An arginine projecting from a helix of a gammaproteobacterial propionate kinase marks the site examined here, where a nanobody meets a basic surface edged with nonpolar side chains. All structures and binding outcomes are computed by a model, and none is measured.

Target sequence: MGISGLSSDLRVLEQAWHEGHARARLAIKTFVHRIARHIAGHAAALQRLDGIIFTGGIGENSVLIRRLVSERLAVFGLAMDAARNQQPNSAGERLISADGSRVRCAVIPTNEERMIALDAIRLGRIHTAVALA

Starting nanobody: QVQLQESGGGLVQAGGSLRLSCAASGSISSIIEMGWYRQAPGKQRELLASINFGGLTEYADSVKDRFTISRDNAKNTVYLQINSLKPEDTAVYYCNSEILLRGRRFGDYWGQGTQVTVSS

This is the structural model for those sequences.
């Protein structure tokens, strides 16, 4: 595991998740459900979901949170590639969805905000961005 | 509404085995994850094993050589085979399920708990 960009509070909570503590798992799932519901709400309003971008401190650095959110979006056809999702943030912008996924999913470091805007303009669509602090 | 129905607990001698079952019923669009937890007196409820919609399992280190989780998707039922039981495994065992409800709402549900008591 490389150097974590996660807050110490999240790092402790994720450790408690891995230790099986029910309260930590509930706290993380509650956070994950808020994100998944937010994305699903946008998808319902637009009647499509083409792509998901994880960014911000949590989005770039938490393998666990990205996995859990993606699992709750499988109904939209999102399939995550576990090995791609485990790549370190030092790899930069990276696709983490599986090749057969109907929904593209990527991690984009926050220092690439211009690239996000250009992708949205080029595609003529609204991308759902998940900026996790 | 969703209900989790647990069965299979009881009193067993050390070294023995039990098989716990938990069936989910109600207004379920899909089951995202099912799992087994336990809580001994004075302790926090802890995960023992979980299985998600894709068959990925997770085990607590303390039990991974002795406990096996499995799932019958057609019955929305999860099983926990608990072998080589020790007195320290004495606890109330709870089924938990994370479920996508109709209308795209997430629910997190618990069973009533079943007592497992291991005598020496």
């Amino acid at each position: 595991m490389g150097i974590s960009g996660l807050s110490s509070d999240l790092r402790v909570l994720e450790q408690a998740w891995h230790e099986g503590h029910a309260r930590a798992r509930l706290a993380i799932k509650t956070f994950v459900h808020r994100i998944a519901r937010h994305i699903a709400g946008h998808a319902a309003a637009l009647q499509r979901l083409d792509g998901i971008i994880f960014t911000g401190g949590i989005g770039e650095n938490s393998v666990l949170i990205r996995r859990l959110v993606s699992e709750r979006l499988a109904v939209f056809g999102l399939a995550m590639d576990a090995a791609r999702n485990q790549q370190p943030n030092s790899a930069g912008e990276r696709l983490i969805s599986a090749d057969g996924s109907r929904v593209r999913c990527a991690v984009i470091p926050t220092n690439e905000e211009r690239m996000i805007a250009l992708d949205a303009i080029r595609l003529g669509r609204i991308h759902t961005a998940v900026a996790l602090a | 509404q969703v209900q989790l129905q647990e069965s299979g607990g009881g009193l067993v001698q050390a070294g023995g085995s039990l098989r716990l079952s938990c069936a989910a019923s109600g207004s379920i669009s899909s089951i995202i994850e099912m799992g087994w937890y336990r809580q001994a007196p004075g302790k926090q409820r802890e995960l023992l094993a979980s299985i998600n919609f894709g068959g990925l399992t997770e085990y607590a280190d303390s039990v991974k050589d002795r406990f096996t989780i499995s799932r019958d998707n057609a019955k929305n039922t999860v099983y926990l085979q608990i072998n080589s039981l020790k007195p320290e495994d004495t606890a109330v065992y709870y089924c938990n399920s994370e479920i996508l409800l109709r209308g795209r709402r997430f629910g997190d549900y618990w069973g009533q708990g079943t007592q497992v008591t291991v005598s020496s």

Numbering is sequential along each chain and follows no antibody scheme. Mutations always refer to the nanobody, and each round starts from the best design so far, the incumbent. Initially, nanobody Glu33, Tyr37 and Glu58 surround that arginine, target Arg25.

## Round 1

Phe53Tyr/Glu58His/Glu98Arg has far lower predicted affinity than the incumbent. No reliable pose emerges. CDR2 Phe53 originally rests against target Glu71 and Ala74, Glu58 pairs with target Arg25, and CDR3 Glu98 with target Lys29 and Arg72. Removing both acids and adding a positive charge probably conflicts with this basic surface.

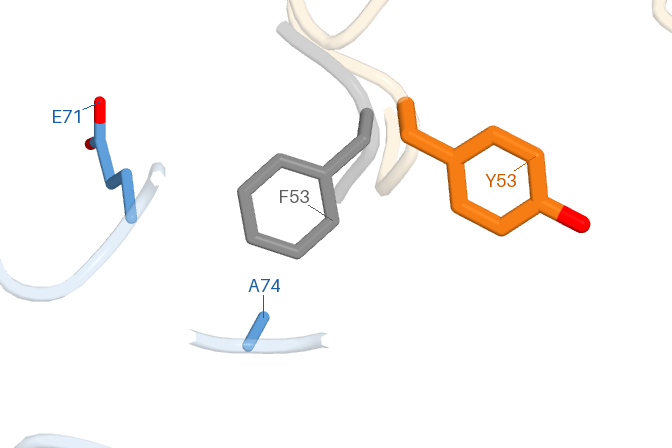
Phe53Tyr overlaid on the incumbent's pose near target Glu71 and Ala74, with the old side chain gray, the new one orange and target residues blue. Here and below, any dashes link polar atoms that lie close in one sampled model; the description keeps to bonds found in a majority of the models.

## Round 2

The model judges Phe53Arg/Phe106Gln/Asp108Arg a much worse binder. It cannot place the variant with confidence. The mutations remove the CDR3 Phe106 ring from target His33, Ala36, Arg37 and Arg72, and substitute arginine for an aspartate grazing target Lys29. Lost packing and charge repulsion may both contribute.

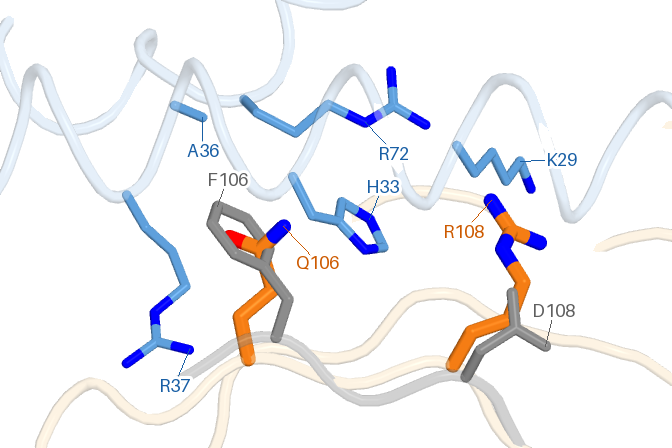
Phe106Gln/Asp108Arg overlaid on the incumbent's pose near target Lys29, His33, Ala36, Arg37 and Arg72.

## Round 3

With Glu33Gln/Asn52Tyr/Phe53Tyr, the incumbent is expected to remain the better binder by far. The pose is unresolved. Glutamine lacks the charge with which CDR1 Glu33 bridges target Arg25 and Lys29, while tyrosine may not reproduce the Asn52 hydrogen bond to target Glu71.

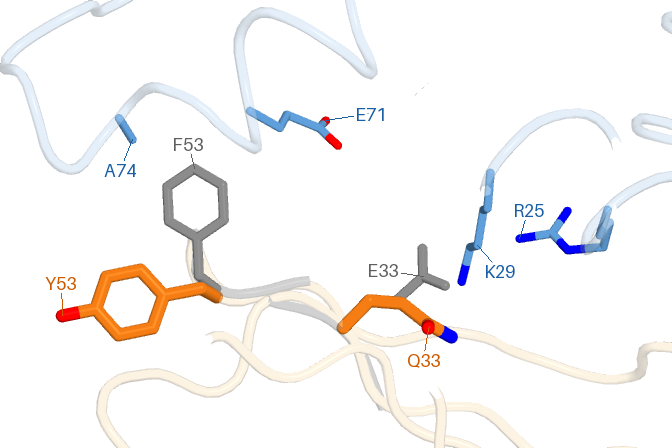
Phe53Tyr/Glu33Gln overlaid on the incumbent's pose near target Arg25, Lys29, Glu71 and Ala74.

## Round 4

Modelled binding after Ile32Glu/Arg104Phe/Phe106Ala moves sharply downward. In the incumbent, Ile32 lies against target Arg72 and Arg104 against target Phe76. The variant has no dependable pose, but alanine presumably leaves much of the surface beneath Phe106 uncovered.

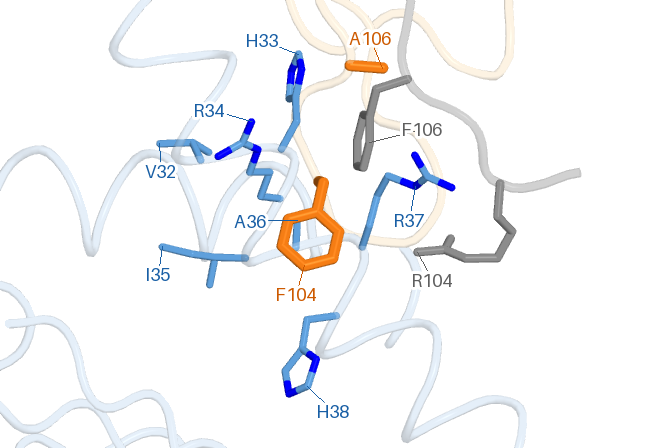
Phe106Ala/Arg104Phe overlaid on the incumbent's pose beside target Val32 through His38.

## Round 5

The Ile32Asp/Glu33Gln/Glu98Lys variant is computed to bind far worse. Its placement is uncertain. Both glutamates that pair with target Lys29 are gone, one neutralized and one reversed in charge, and the new aspartate apparently cannot compensate.

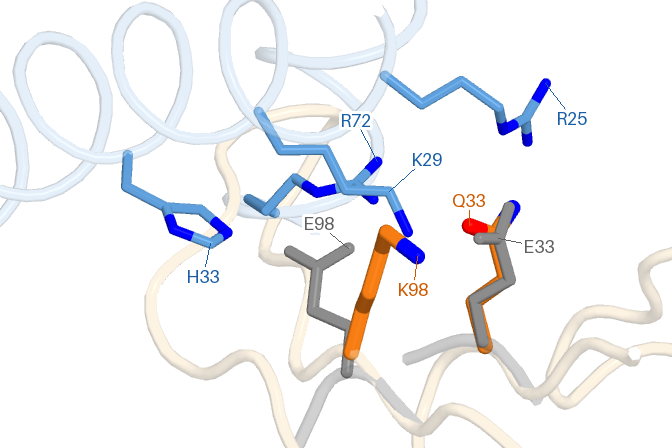
Glu98Lys/Glu33Gln overlaid on the incumbent's pose near target Arg25, Lys29, His33 and Arg72.

## Round 6

Leu56Glu/Glu98Ser/Phe106Ser is predicted to leave the nanobody a much poorer binder. No convincing complex results. Leu56 only brushes target Arg67, so the likelier cause is the pair of small serines, which supply neither the charge of Glu98 nor the ring of Phe106.

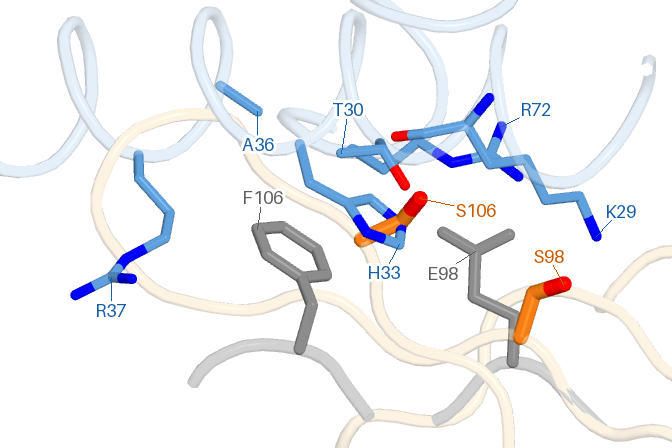
Phe106Ser/Glu98Ser overlaid on the incumbent's pose near target Lys29, His33, Arg37 and Arg72.

## Round 7

The predicted affinity of Ser50Asn/Phe53Met/Arg104Gly is lower than the incumbent's. Asn50, like the serine, just reaches target Arg25. Met53 keeps target Ala74 but loses Glu71, and Gly104 gives up target Phe76.

The charge network also shifts. Nanobody Glu33 trades target Arg25 for Arg72 and approaches the like-charged target Glu71, while Glu98 loses its salt bridge to target Lys29. These changes may outweigh a new hydrogen bond between Asn96 and that lysine.

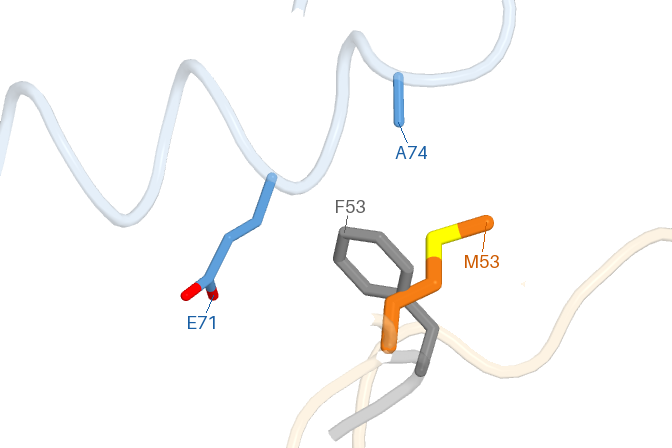
Phe53Met beside target Glu71 and Ala74.

## Round 8

Ile32Gly/Glu98Asp/Arg104Pro is judged worse in computed binding. Gly32 loses target Arg72, and Pro104 merely skims target Arg37. The shorter Asp98 retains the Arg72 salt bridge but loses target His33 and only packs against Lys29, suggesting that reach matters as well as charge. Despite new packing elsewhere, framework Tyr37 releases target Arg25, and Arg45 loses its backbone hydrogen bond to target Ala22.

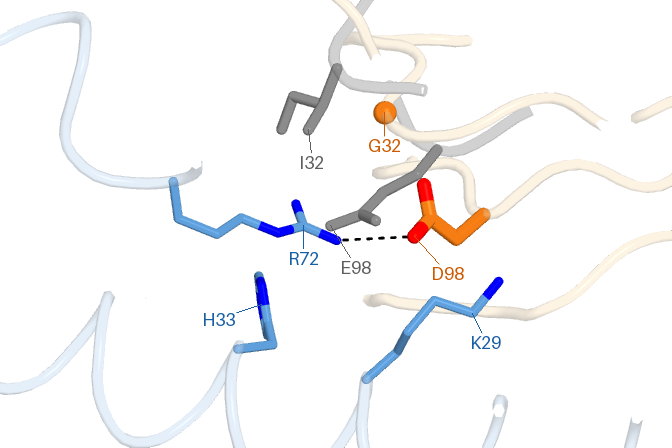
Glu98Asp/Ile32Gly near target Lys29, His33 and Arg72.

## Round 9

Leu100His/Phe106Tyr/Asp108Phe is expected to outperform the incumbent. His100 reaches target His33, where the leucine had no lasting contact, and Tyr106 stays on that histidine while giving up the phenylalanine's other partners. Phe108 covers target Leu26 and Lys29, which the aspartate scarcely engaged. A ring plausibly suits the leucine and the lysine's hydrocarbon stem, although its contribution is not isolated.

Nanobody Gln44, Ser50 and Trp110 gain contacts with target His21, Arg25 and Ala22, respectively, while Asn52 and Phe53 leave target Glu71. All three mutations carry forward into the new incumbent.

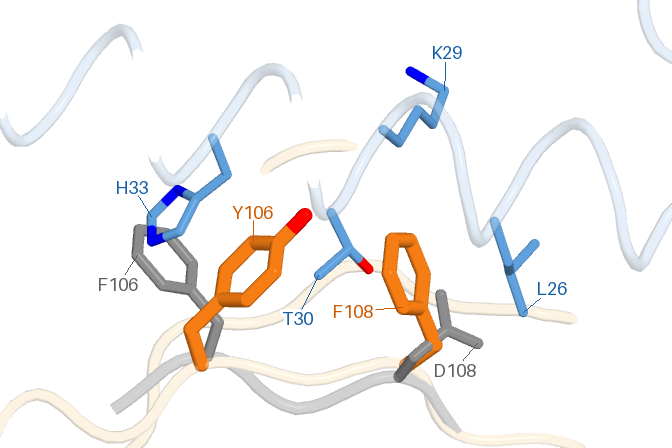
Phe106Tyr/Asp108Phe near target Leu26, Lys29, Thr30 and His33, with the old binder overlaid on the new pose.

## Round 10

Per the model, binding after Asn96Ile/Tyr106Phe/Phe108Gly falls steeply. The pose is no longer reliable. Asn96 only grazes target Leu26, and Phe106 was tolerated in the starting design, so stripping the Phe108 ring from target Leu26 and Lys29 is a plausible cause.

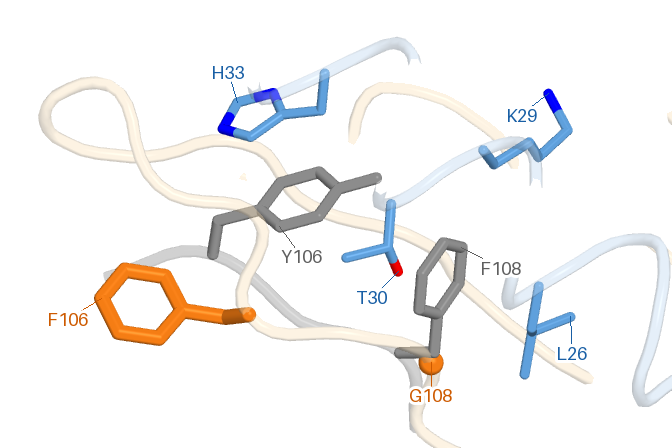
Tyr106Phe/Phe108Gly overlaid on the incumbent's pose near target Leu26, Lys29, Thr30 and His33.

## Round 11

The Leu56Ile/Arg104Gly/Arg105Tyr variant is predicted to bind about as well as the incumbent. None of these positions holds a steady target contact before or after mutation, consistent with the neutral result. The mutations are not retained.

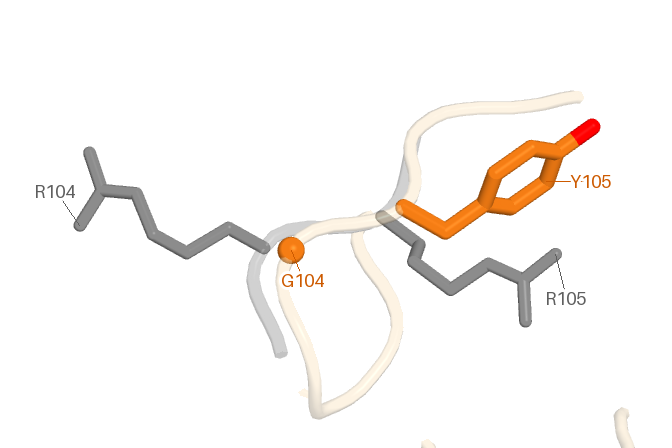
Arg105Tyr/Arg104Gly, with no target residue close enough to be drawn.

## Round 12

Glu33Trp/Tyr106Gln/Phe108Val is predicted to make a far poorer binder. The model finds no trustworthy pose. Bulky, neutral tryptophan cannot form the salt bridges to target Arg25 and Lys29, and CDR3 simultaneously loses its rings against target Leu26 and His33.

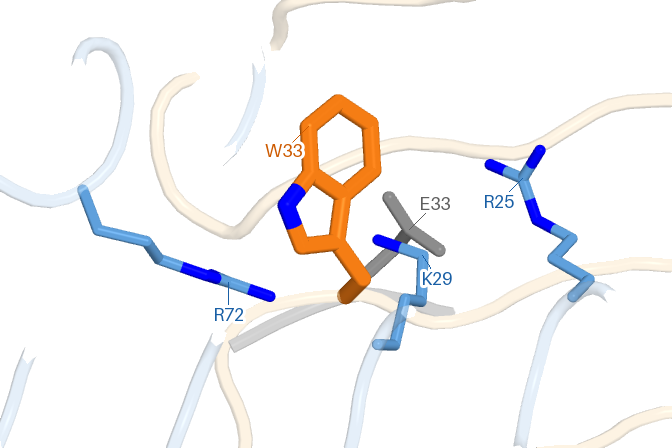
Glu33Trp overlaid on the incumbent's pose near target Arg25, Lys29 and Arg72.

## Round 13

Computed affinity for Glu33Arg/Glu98Phe/Tyr106Asp is much lower. The complex is poorly defined. Arg33 probably faces repulsion from target Arg25 and Lys29, Phe98 cannot ion-pair with target Lys29 or Arg72, and Asp106 offers no ring to target His33.

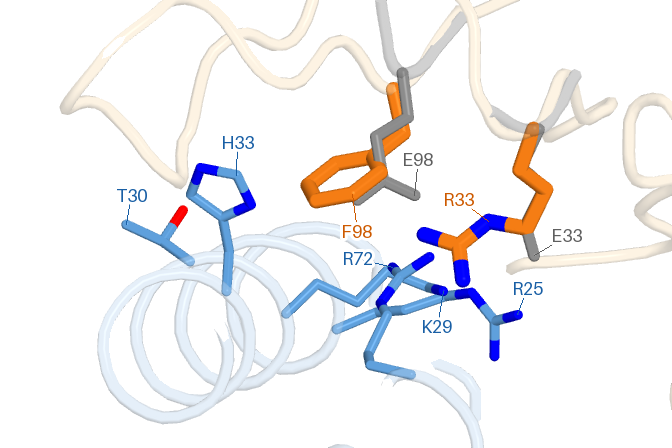
Glu33Arg/Glu98Phe overlaid on the incumbent's pose near target Arg25, Lys29, His33 and Arg72.

## Round 14

The model rates the binding of Glu33Asp/His100Leu/Phe108Asp far below the incumbent's. No confident placement results. Two mutations restore starting residues, removing the side chains that pack on target His33 and Leu26. Asp33 keeps its charge but may be too short to span target Arg25 and Lys29.

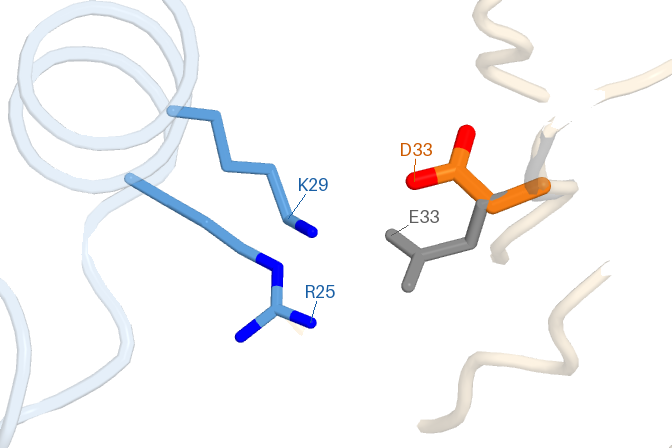
Glu33Asp overlaid on the incumbent's pose near target Arg25 and Lys29.

## Round 15

Against Ile32Leu/Tyr106Ala/Phe108Tyr, the incumbent keeps a large predicted advantage. The variant's pose is doubtful. Ile32 now barely reaches target Arg72, and Tyr108 preserves a ring, so losing the Tyr106 contact with target His33 is the simplest explanation. A cost from the added hydroxyl remains possible.

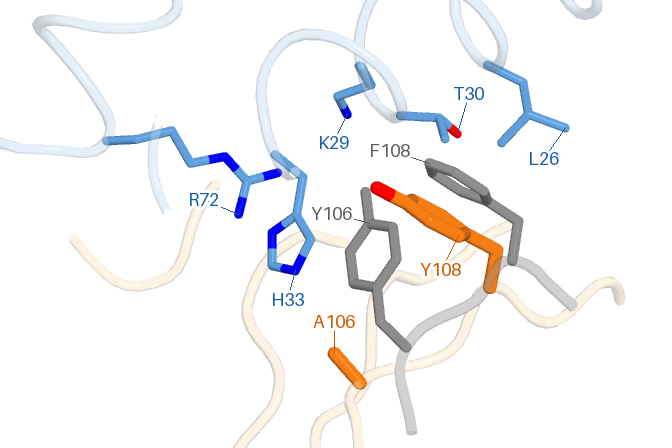
Phe108Tyr/Tyr106Ala near target Leu26, Lys29, Thr30, His33 and Arg72.

## Round 16

Modelled binding after Leu101Gly/Arg104Gly/Arg105Tyr moves upward. Gly104 forms a backbone hydrogen bond to target Arg37, whereas the arginine had no steady partner. Positions 101 and 105 still lack stable contacts, and Ser50 loses its hydrogen bond to target Arg25.

Round 11 shares two of these mutations without a gain. Gly101 may therefore let CDR3 bend toward the target, although Leu56Ile could have masked an earlier benefit. All three mutations carry forward.

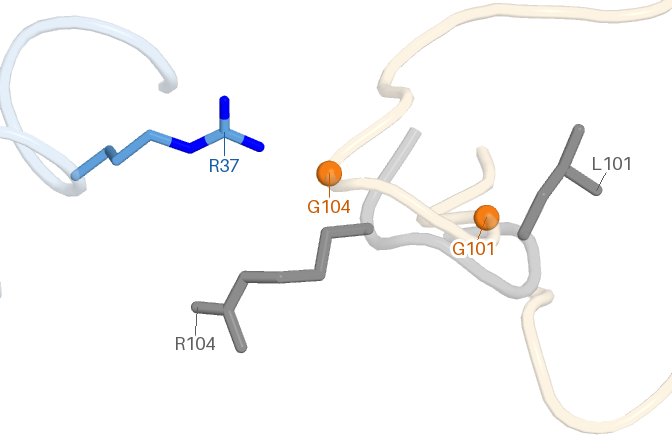
Arg104Gly/Leu101Gly beside target Arg37.

## Round 17

The Asn96Val/Glu98Tyr/Phe108Tyr variant is expected to bind far worse than the incumbent. It yields no credible pose. Tyr98 cannot maintain the salt bridge to target Lys29, a likely cost, while the effects of Val96 and Tyr108 near target Leu26 cannot be separated from it.

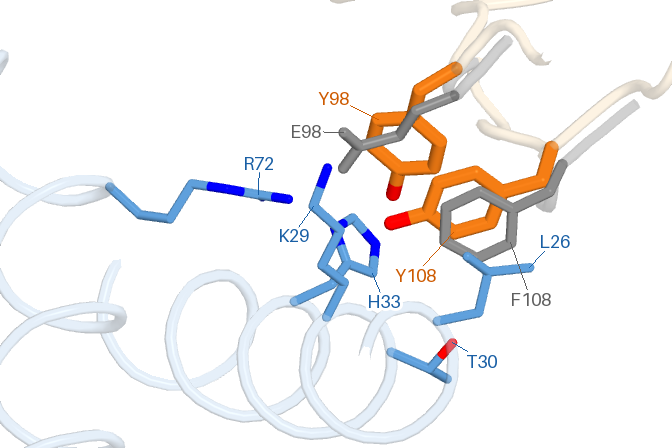
Phe108Tyr/Glu98Tyr overlaid on the incumbent's pose near target Leu26, Lys29, Thr30, His33 and Arg72.

## The best design and what the target favors

The round 16 design, Leu100His/Leu101Gly/Arg104Gly/Arg105Tyr/Phe106Tyr/Asp108Phe, is the best overall. It is predicted to bind far better than the starting nanobody, with moderate confidence in its interface.

Final nanobody: QVQLQESGGGLVQAGGSLRLSCAASGSISSIIEMGWYRQAPGKQRELLASINFGGLTEYADSVKDRFTISRDNAKNTVYLQINSLKPEDTAVYYCNSEIHGRGGYYGFYWGQGTQVTVSS

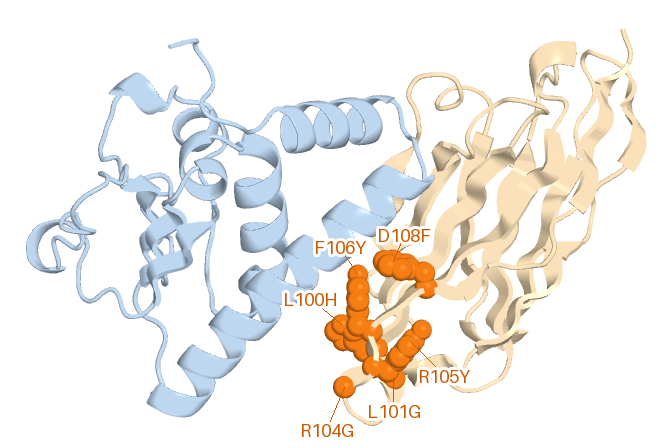
The final complex, with the target pale blue, the nanobody pale orange and side chains that differ from the start as orange spheres.

The predictions favor glutamates facing the target's basic helix: nanobody Glu33 against Arg25 and Lys29, Glu58 against Arg25, and Glu98 against Lys29. They also favor aromatic rings alongside, with Tyr106 on target Thr30 and His33, and Phe108 on target Leu26 and Lys29.

The framework completes the modelled interface. Tyr37 hydrogen-bonds to target Arg25, the backbones of Arg45 and Leu47 bond to target Ala22 and Gly20, and Trp110 covers target Ala22 and Leu26. Glycines at 101 and 104 appear to help CDR3 reach target Arg37.

Because every mutation arrives with others, individual preferences remain inferences. The predictions argue against neutralizing, reversing or shortening Glu33 and Glu98, and against exchanging the rings at 106 and 108 for small or non-aromatic side chains.